# Mutating a nanobody against an HTH arsR-type domain-containing protein

Target, the HTH arsR-type domain-containing protein from Candidatus Woesebacteria bacterium: MEDFSLRAFSSLPRLKLMICLGRGEKSVSELIEVCNLSQSAVSQHLRKLKLWNLVESHKEGRIVFYKLKNKKAAELSRKILDFLKK

Starting nanobody (numbered sequentially, not by an antibody scheme): QVQLQESGGGLVQAGGSLRLSCAASGSVESKYTMTWYRQAPGKQREWVATMLKSGGLLYASSVEGRFTLSRDNAKNTVYLQMNSLKPEDTAVYYCNLLQNLESYWGQGTQVTVSS

Co-folded model of the target and the binder:
Amino acid sequence: MEDFSLRAFSSLPRLKLMICLGRGEKSVSELIEVCNLSQSAVSQHLRKLKLWNLVESHKEGRIVFYKLKNKKAAELSRKILDFLKK
Amino acid sequence: QVQLQESGGGLVQAGGSLRLSCAASGSVESKYTMTWYRQAPGKQREWVATMLKSGGLLYASSVEGRFTLSRDNAKNTVYLQMNSLKPEDTAVYYCNLLQNLESYWGQGTQVTVSS
């Protein structure tokens, strides 16, 4: 589990997704728009994050929502992103 | 740096209507996503409706056809028109603004629907 969780932080798209989820759940539509990623890219990364037990999902009708299991993932992702931009 | 203020809540009889407002102030971008949530006593907060920054509108199945989102860009305000209200719509309604990977919450406005 820990080894798979480290891989989550090696992808700029996944860092952005985890940051977006830091202050509450978001629908896939919100994540596509806010993270400026294609629908297929968002879906792939969310499947990996769910497989790696970093996010969970639930449906509301036809709409799928994601949330972080641990908000510290968003804090770490922000720090990594900030470091890499310098 | 962004403040949200909900308004328009109150007491209404079943079948009635209310219009909620969420006004954003501070460092508000020209494009943002605004989402309404609600929380009834003893229940988890639930999603109600989303206005995406692109203008797309999404509604929970429990409110679709009864609630309508709209926006006044000049006022940085998003509205939730709630028609055909039911007692199960009783809750505190919260708005959430999402911009630049950050989200902000309002303090909520009470909606009470009596039978």
């Amino acid at each position: 589990m820990e080894d798979f969780s480290l891989r989550a932080f090696s992808s700029l798209p996944r860092l952005k997704l985890m940051i977006c989820l830091g202050r509450g759940e978001k629908s896939v539509s919100e994540l596509i728009e806010v993270c400026n990623l294609s629908q297929s890219a968002v879906s792939q990364h969310l499947r990996k994050l769910k497989l790696w037990n970093l996010v969970e999902s639930h449906k509301e009708g036809r709409i799928v929502f994601y949330k972080l299991k641990n908000k510290k993932a968003a804090e770490l992702s922000r720090k990594i992103l900030d470091f890499l931009k310098k | 740096q962004v403040q949200l203020q909900e308004s328009g809540g109150g007491l209404v009889q079943a079948g009635g209507s209310l219009r909620l407002s969420c006004a954003a102030s501070g460092s508000v971008e020209s494009k943002y996503t605004m989402t309404w949530y609600r929380q009834a006593p003893g229940k988890q907060r639930e999603w109600v409706a989303t206005m995406l920054k692109s203008g797309g509108l999404l509604y929970a199945s429990s409110v679709e056809g009864r609630f309508t989102l709209s926006r006044d860009n000049a006022k940085n305000t998003v509205y939730l028109q709630m028609n055909s209200l039911k007692p199960e719509d009783t809750a505190v309604y919260y708005c959430n603004l999402l911009q630049n990977l950050e989200s902000y919450w309002g303090q909520g406005t009470q909606v009470t629907v009596s039978s």

Every structure and binding effect described here was predicted by computation, not measured.

1. Predicted affinity after the binder mutations L101F and S103D stood below that of the starting design, which remained the template (the best design so far). In CDR3, L101 had rested against the target's hydrophobic I19, C20 and V34, while S103 had grazed target R23 and K26. The variant could not be placed reliably on the target, and neither mutation could be blamed individually.

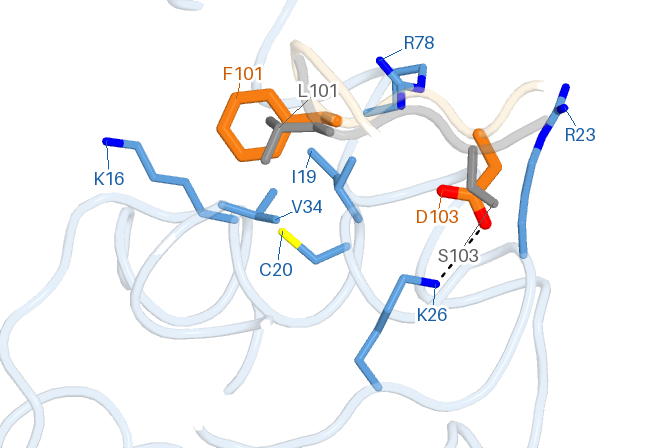
L101F and S103D near target I19, C20, R23, K26 and V34, with old side chains in gray, new ones in orange and target residues in blue. These views use one predicted model apiece and draw its polar contacts as dashes; a bond that most other predictions lack is treated as absent in the text.

2. Computed binding strength for the L58Q and S103E variant seemed lower than for the template. L58 in CDR2 had lain against target I63, and S103 sat near target R23 and K26. A glutamate beside those basic residues was plausible chemistry, but no dependable complex emerged to show whether they paired.

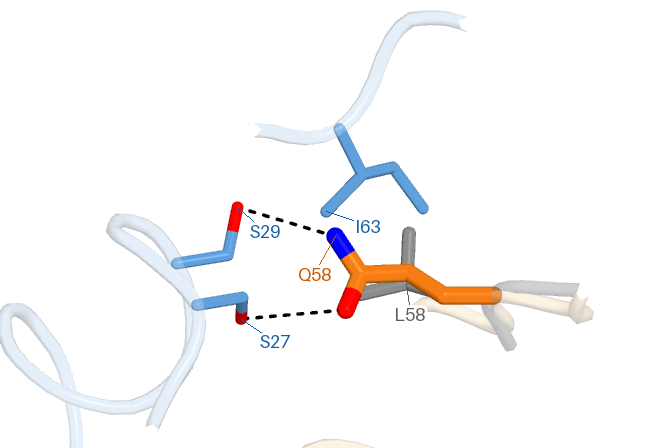
L58Q beside target S27, S29 and I63.

3. T33K with S103E appeared detrimental to predicted binding. T33 in CDR1 had touched target E30, so on paper both mutations put a charge near an opposite one. The binding mode was uncertain, leaving the loss unexplained, but nearby opposite charges were evidently not enough.

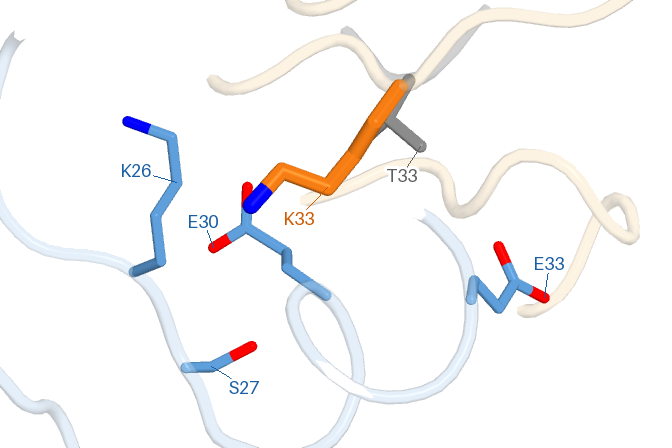
T33K, with the variant overlaid on the earlier design's pose, near target K26, S27, E30 and E33.

4. With Y59R and L101M, the binder's engagement with the target was predicted to be impaired. Y59 in CDR2 had made no lasting contact, whereas L101 had covered target I19, C20 and V34. Without a trustworthy structure, the effect of the added charge could not be separated from that of the more flexible methionine.

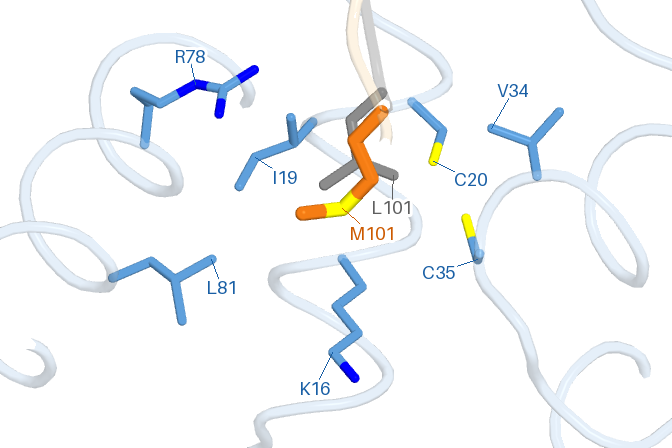
L101M among target K16, I19, C20, V34 and R78.

5. Modelled affinity after L58S alone stood below the template's. Serine is much shorter than leucine and may have given up the contact with target I63. That remained an inference, since the variant's placement was unresolved.

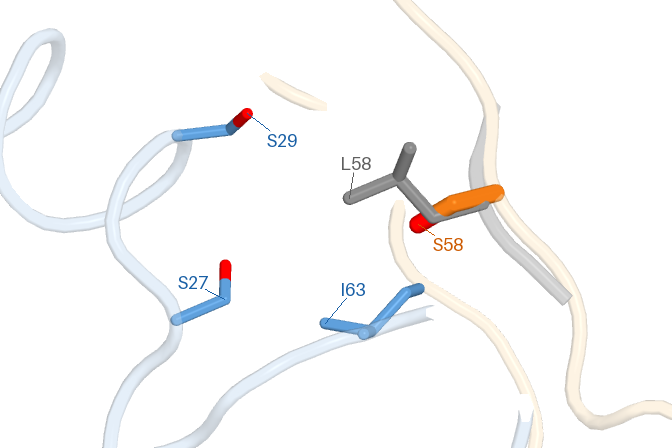
L58S next to target S27, S29 and I63.

6. Predicted binding strength for the T35R and N100F variant seemed far higher than for the template, and both mutations were carried forward. T35 in CDR1 had hydrogen-bonded to target E30. The longer, positive R35 lay against E30, formed a salt bridge with it and hydrogen-bonded to the backbone of target E25. In CDR3, F100 only brushed target V34, where N100 had made no steady contact.

Elsewhere, binder Y37 moved its hydrogen bond from the backbone of target E25 to the side chain, binder T50 gained one to target E30, and binder E102 formed a salt bridge with target R23. Binder K53 lost its bond to the backbone of target E33. Arginine's fit to this acidic patch looked the likelier source of the gain, although this trial did not isolate it.

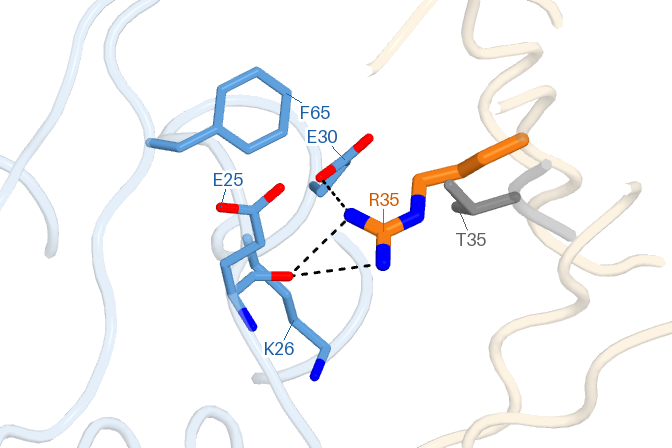
T35R with target E25, K26, E30 and F65.

7. T50I with L58F appeared highly detrimental to computed binding relative to the new template. In CDR2, T50 had hydrogen-bonded to target E30 and L58 had touched target I63. Isoleucine has no hydroxyl for that bond, and phenylalanine adds bulk. Either could have mattered, but the variant gave no reliable structure to check.

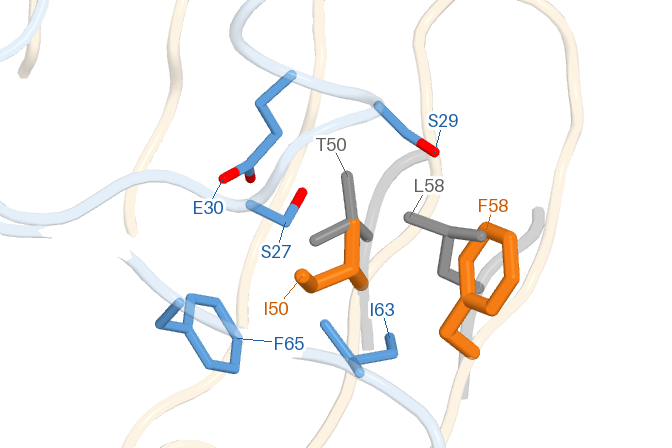
T50I and L58F near target S29, E30, I63 and F65.

8. Once the binder took on T50K and S103Y, its engagement was expected to be severely impaired. T50 had both touched and hydrogen-bonded to target E30, while S103 had skimmed target R23. Lysine may have been too long for threonine's place despite its complementary charge, though the uncertain complex left tyrosine under suspicion too.

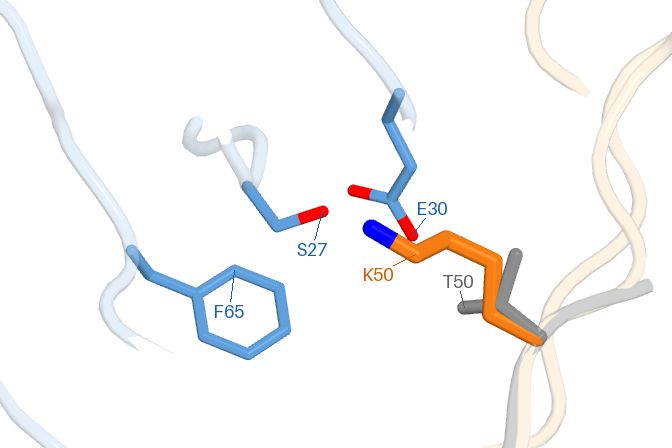
T50K, with the variant superimposed on the earlier design's pose, beside target S27, E30 and F65.

9. Predicted affinity after R35I and S103D stood below that of the template. I35 scarcely reached target E30, giving up arginine's salt bridge and its bond to the target E25 backbone. Binder Y37, L98 and L101 also lost contacts with target E25, K26 and I19, respectively. D103 sat more closely against target R23, and binder K53, Q99 and F100 gained contacts, but these apparently did not compensate.

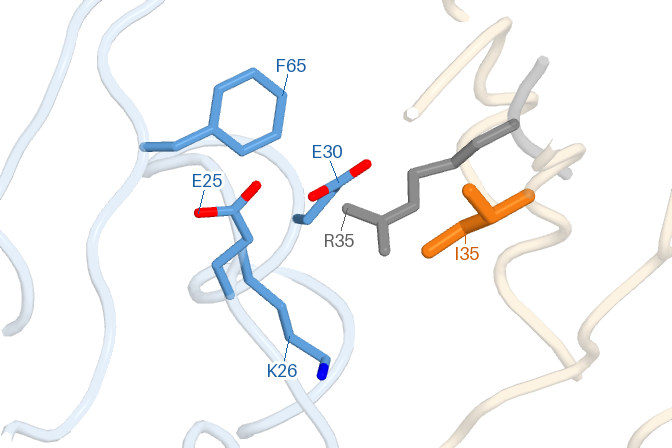
R35I near target E25, K26, E30 and F65.

10. Modelled binding strength for the T33V and L58Q variant seemed higher than for the template, which it replaced. In the outgoing template T33 had hydrogen-bonded to target E33, whereas V33 only lightly touched target E30, E33 and V34. Q58 kept leucine's contact with target I63 and added a hydrogen bond to target S29, while binder K53 regained its bond to the target E33 backbone.

Glutamine plausibly suited a site with both a nonpolar neighbour and a hydroxyl. Still, L58Q had been part of a losing pair in trial 2, on a different template, and could not take the credit alone.

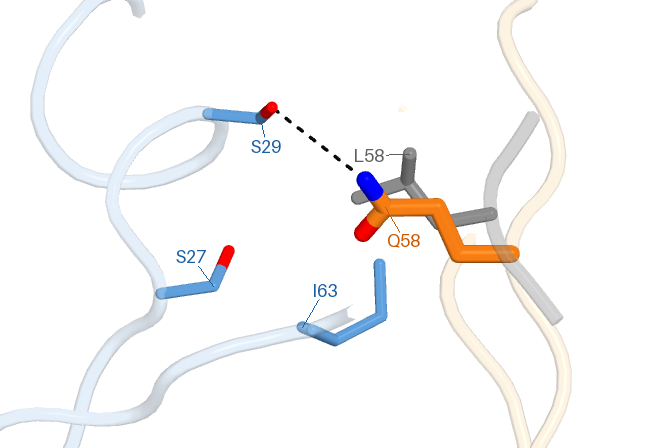
L58Q with target S27, S29 and I63.

11. The reversion R35T appeared strongly detrimental to predicted binding. Threonine could not supply arginine's salt bridge to target E30 and was probably too short to reach the target E25 backbone. Although no dependable complex emerged, this single mutation showed how heavily the template relied on R35.

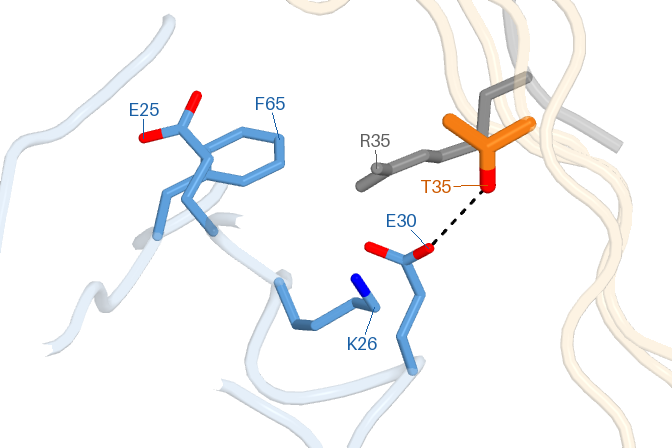
R35T beside target E25, K26, E30 and F65.

12. With L52Y and F100Y, engagement was predicted to be preserved, and the template was kept. Y52 in CDR2 covered target S29, E30 and E33 as leucine had. Y100 traded a glancing touch on target V34 for a hydrogen bond to target K16 and contact with target C35 and N36. However, binder S54 lost its hydrogen bonds to target E33, and binder R35 came near the like-charged target K26, so gains and losses may have cancelled.

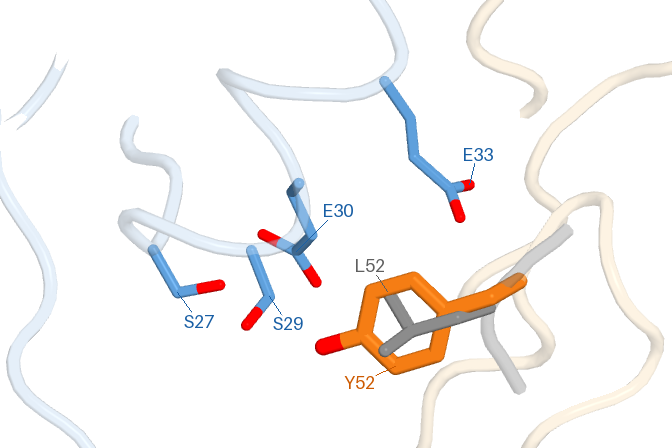
L52Y near target S27, S29, E30 and E33.

13. Computed affinity after L101M stood level with the template's, so the mutation was not kept. Leucine had touched target I19 and C20, while methionine touched target K16 and C20, and binder E102 gained a salt bridge to target R78. Swapping one nonpolar side chain for another seemingly rearranged the contacts without net benefit.

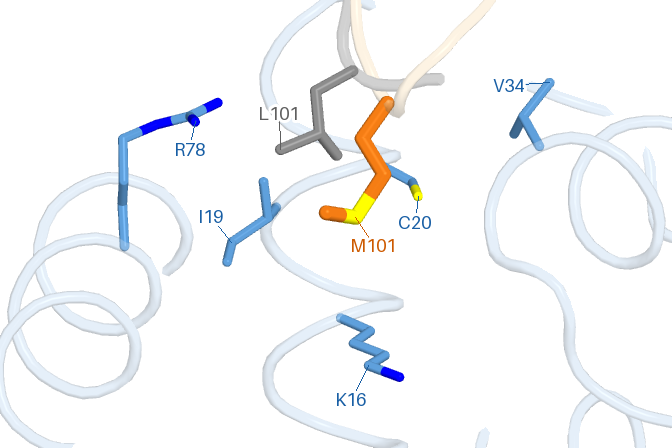
L101M with target K16, I19, C20, V34 and R78.

14. Predicted binding strength for the F100K variant seemed level with the template, which stayed unchanged. Lysine, like phenylalanine, only grazed target V34, and a new salt bridge between binder E64 and target R62 brought no evident advantage. Tolerance of such different side chains suggested that position 100 contributed little.

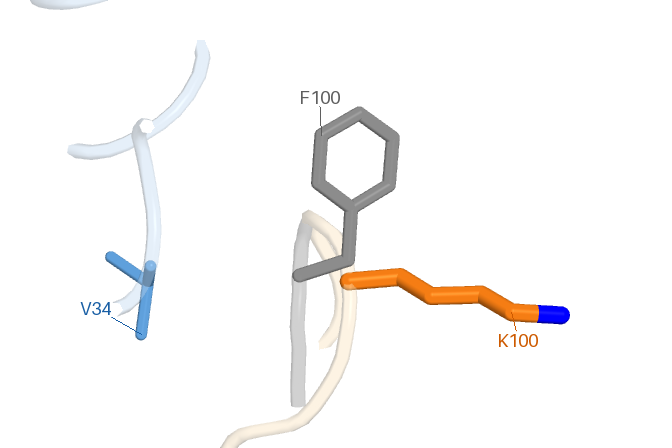
F100K beside target V34.

15. L101E appeared beneficial to modelled binding and became part of the template. Glutamate gave up leucine's contact with target C20 but still lay against target I19, and it formed a salt bridge with R78 on a target helix. Binder A60 lost its contact with target E60. The likely lesson was that this hydrophobic patch had a basic edge, letting glutamate use both its nonpolar stem and its charged tip.

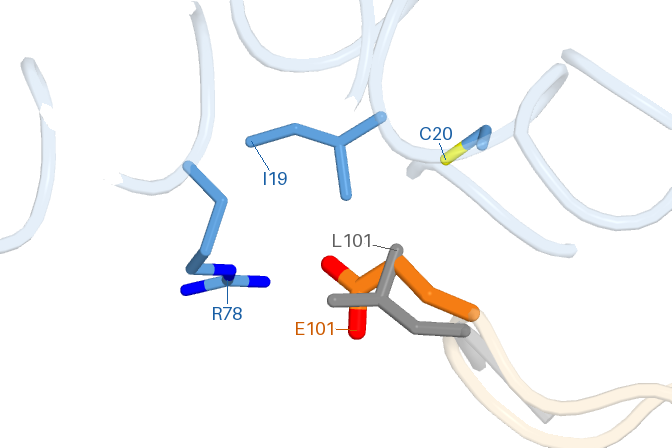
L101E near target I19, C20 and R78.

16. When the binder took on R35T and S103D, its engagement was expected to be greatly impaired. R35 had held target E25 and E30, and S103 had rested on target R23. The variant's binding mode was unresolved, but trial 11 made the missing arginine the main suspect.

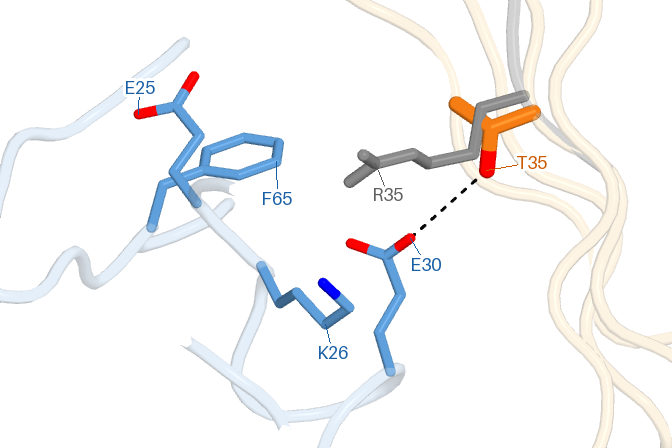
R35T among target E25, K26, E30 and F65.

17. Predicted affinity after S103D alone stood level with the template's, and serine was retained. Aspartate kept the contact with target R23 and added a salt bridge to target K26, while binder E101 settled against target R78. The contacts did not explain why this brought no gain. The neutral result did, however, point to R35T as the cause of the loss in trial 16.

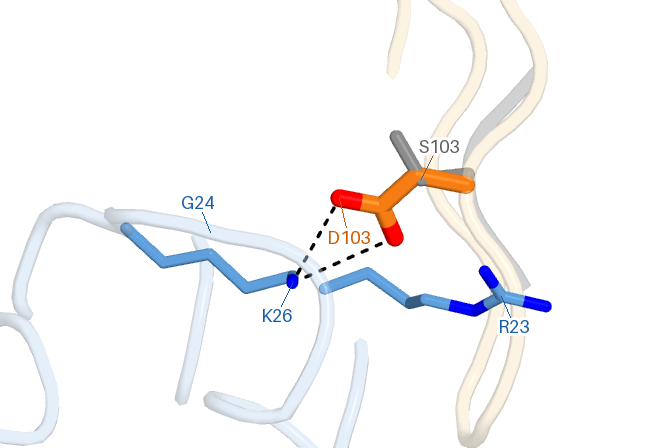
S103D next to target R23, G24 and K26.

18. Computed binding strength for the E29T variant seemed about the same as for the template, and the mutation was not carried forward. Neither residue at this CDR1 position made steady contact with the target, which probably explained why removing the charge mattered so little.

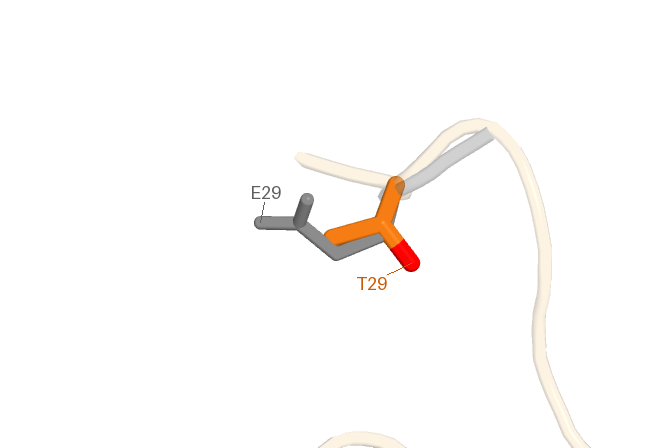
E29T, with no target residue close enough to be drawn.

19. L52F with L98Y appeared very detrimental to predicted binding. F52 kept leucine's contacts with target S29, E30 and E33. Y98 in CDR3 likewise stayed against target K26, E30 and V34, and even added a hydrogen bond to E30. Yet binder K53 and S54 each lost a hydrogen bond to target E33, and binder Q58 lost its bond to target S29. One or both larger rings may have nudged CDR2 away from its polar partners.

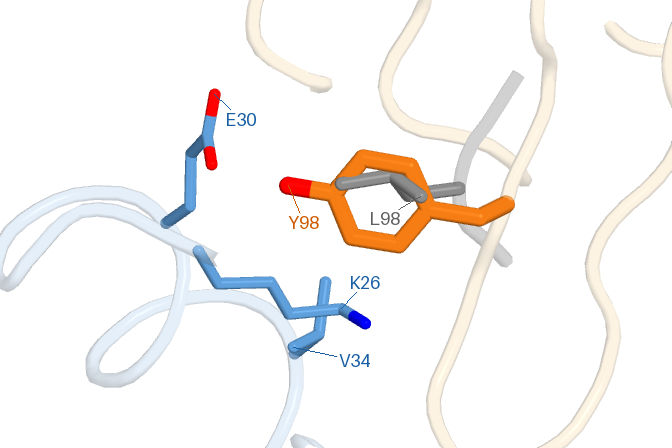
L98Y with target K26, E30 and V34.

The best design overall came from trial 15 and carried T33V, T35R, L58Q, N100F and L101E. It was predicted to bind far better than the starting nanobody, with a confidently modelled interface.

Final sequence: QVQLQESGGGLVQAGGSLRLSCAASGSVESKYVMRWYRQAPGKQREWVATMLKSGGLQYASSVEGRFTLSRDNAKNTVYLQMNSLKPEDTAVYYCNLLQFEESYWGQGTQVTVSS

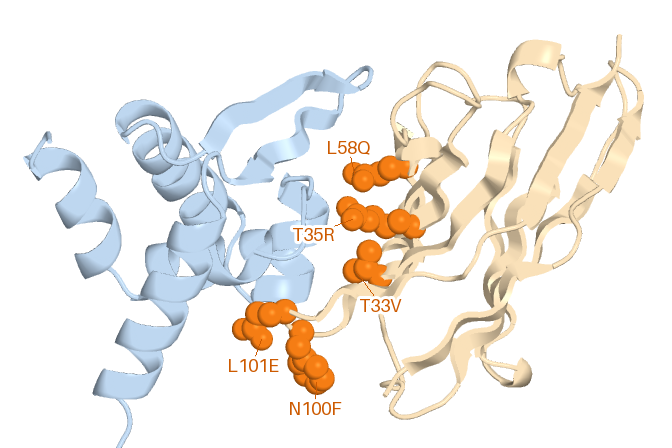
The whole final complex, with the target in pale blue, the binder in pale orange and side chains that differ from the start as orange spheres.

Above all, the predictions favored an arginine at binder position 35, long enough to pair with target E30 and reach the target E25 backbone. They also favored glutamate at 101, against target I19 and R78. Glutamine at 58, spanning target S29 and I63, was favored together with valine at 33.

Around these, the favored interface kept hydrogen-bonding groups facing the target's acidic residues: binder Y37 to target E25, binder T50 to target E30, and binder K53 and S54 to target E33. Binder E102 paired with target R23. Nonpolar contact came from the binder's framework W47 on target I63 and F65, and from its leucines at 52 and 98. These supporting roles rested on modelled contacts rather than single mutations.

The clearest thing to avoid was replacing R35 with a short, uncharged side chain. The predictions also disfavored serine at 58, the combination of F52 and Y98, and both pairs that replaced T50. Extra contacts from binder positions 100 and 103 brought no net predicted gain, so a new hydrogen bond or salt bridge was not in itself a reason to keep a mutation.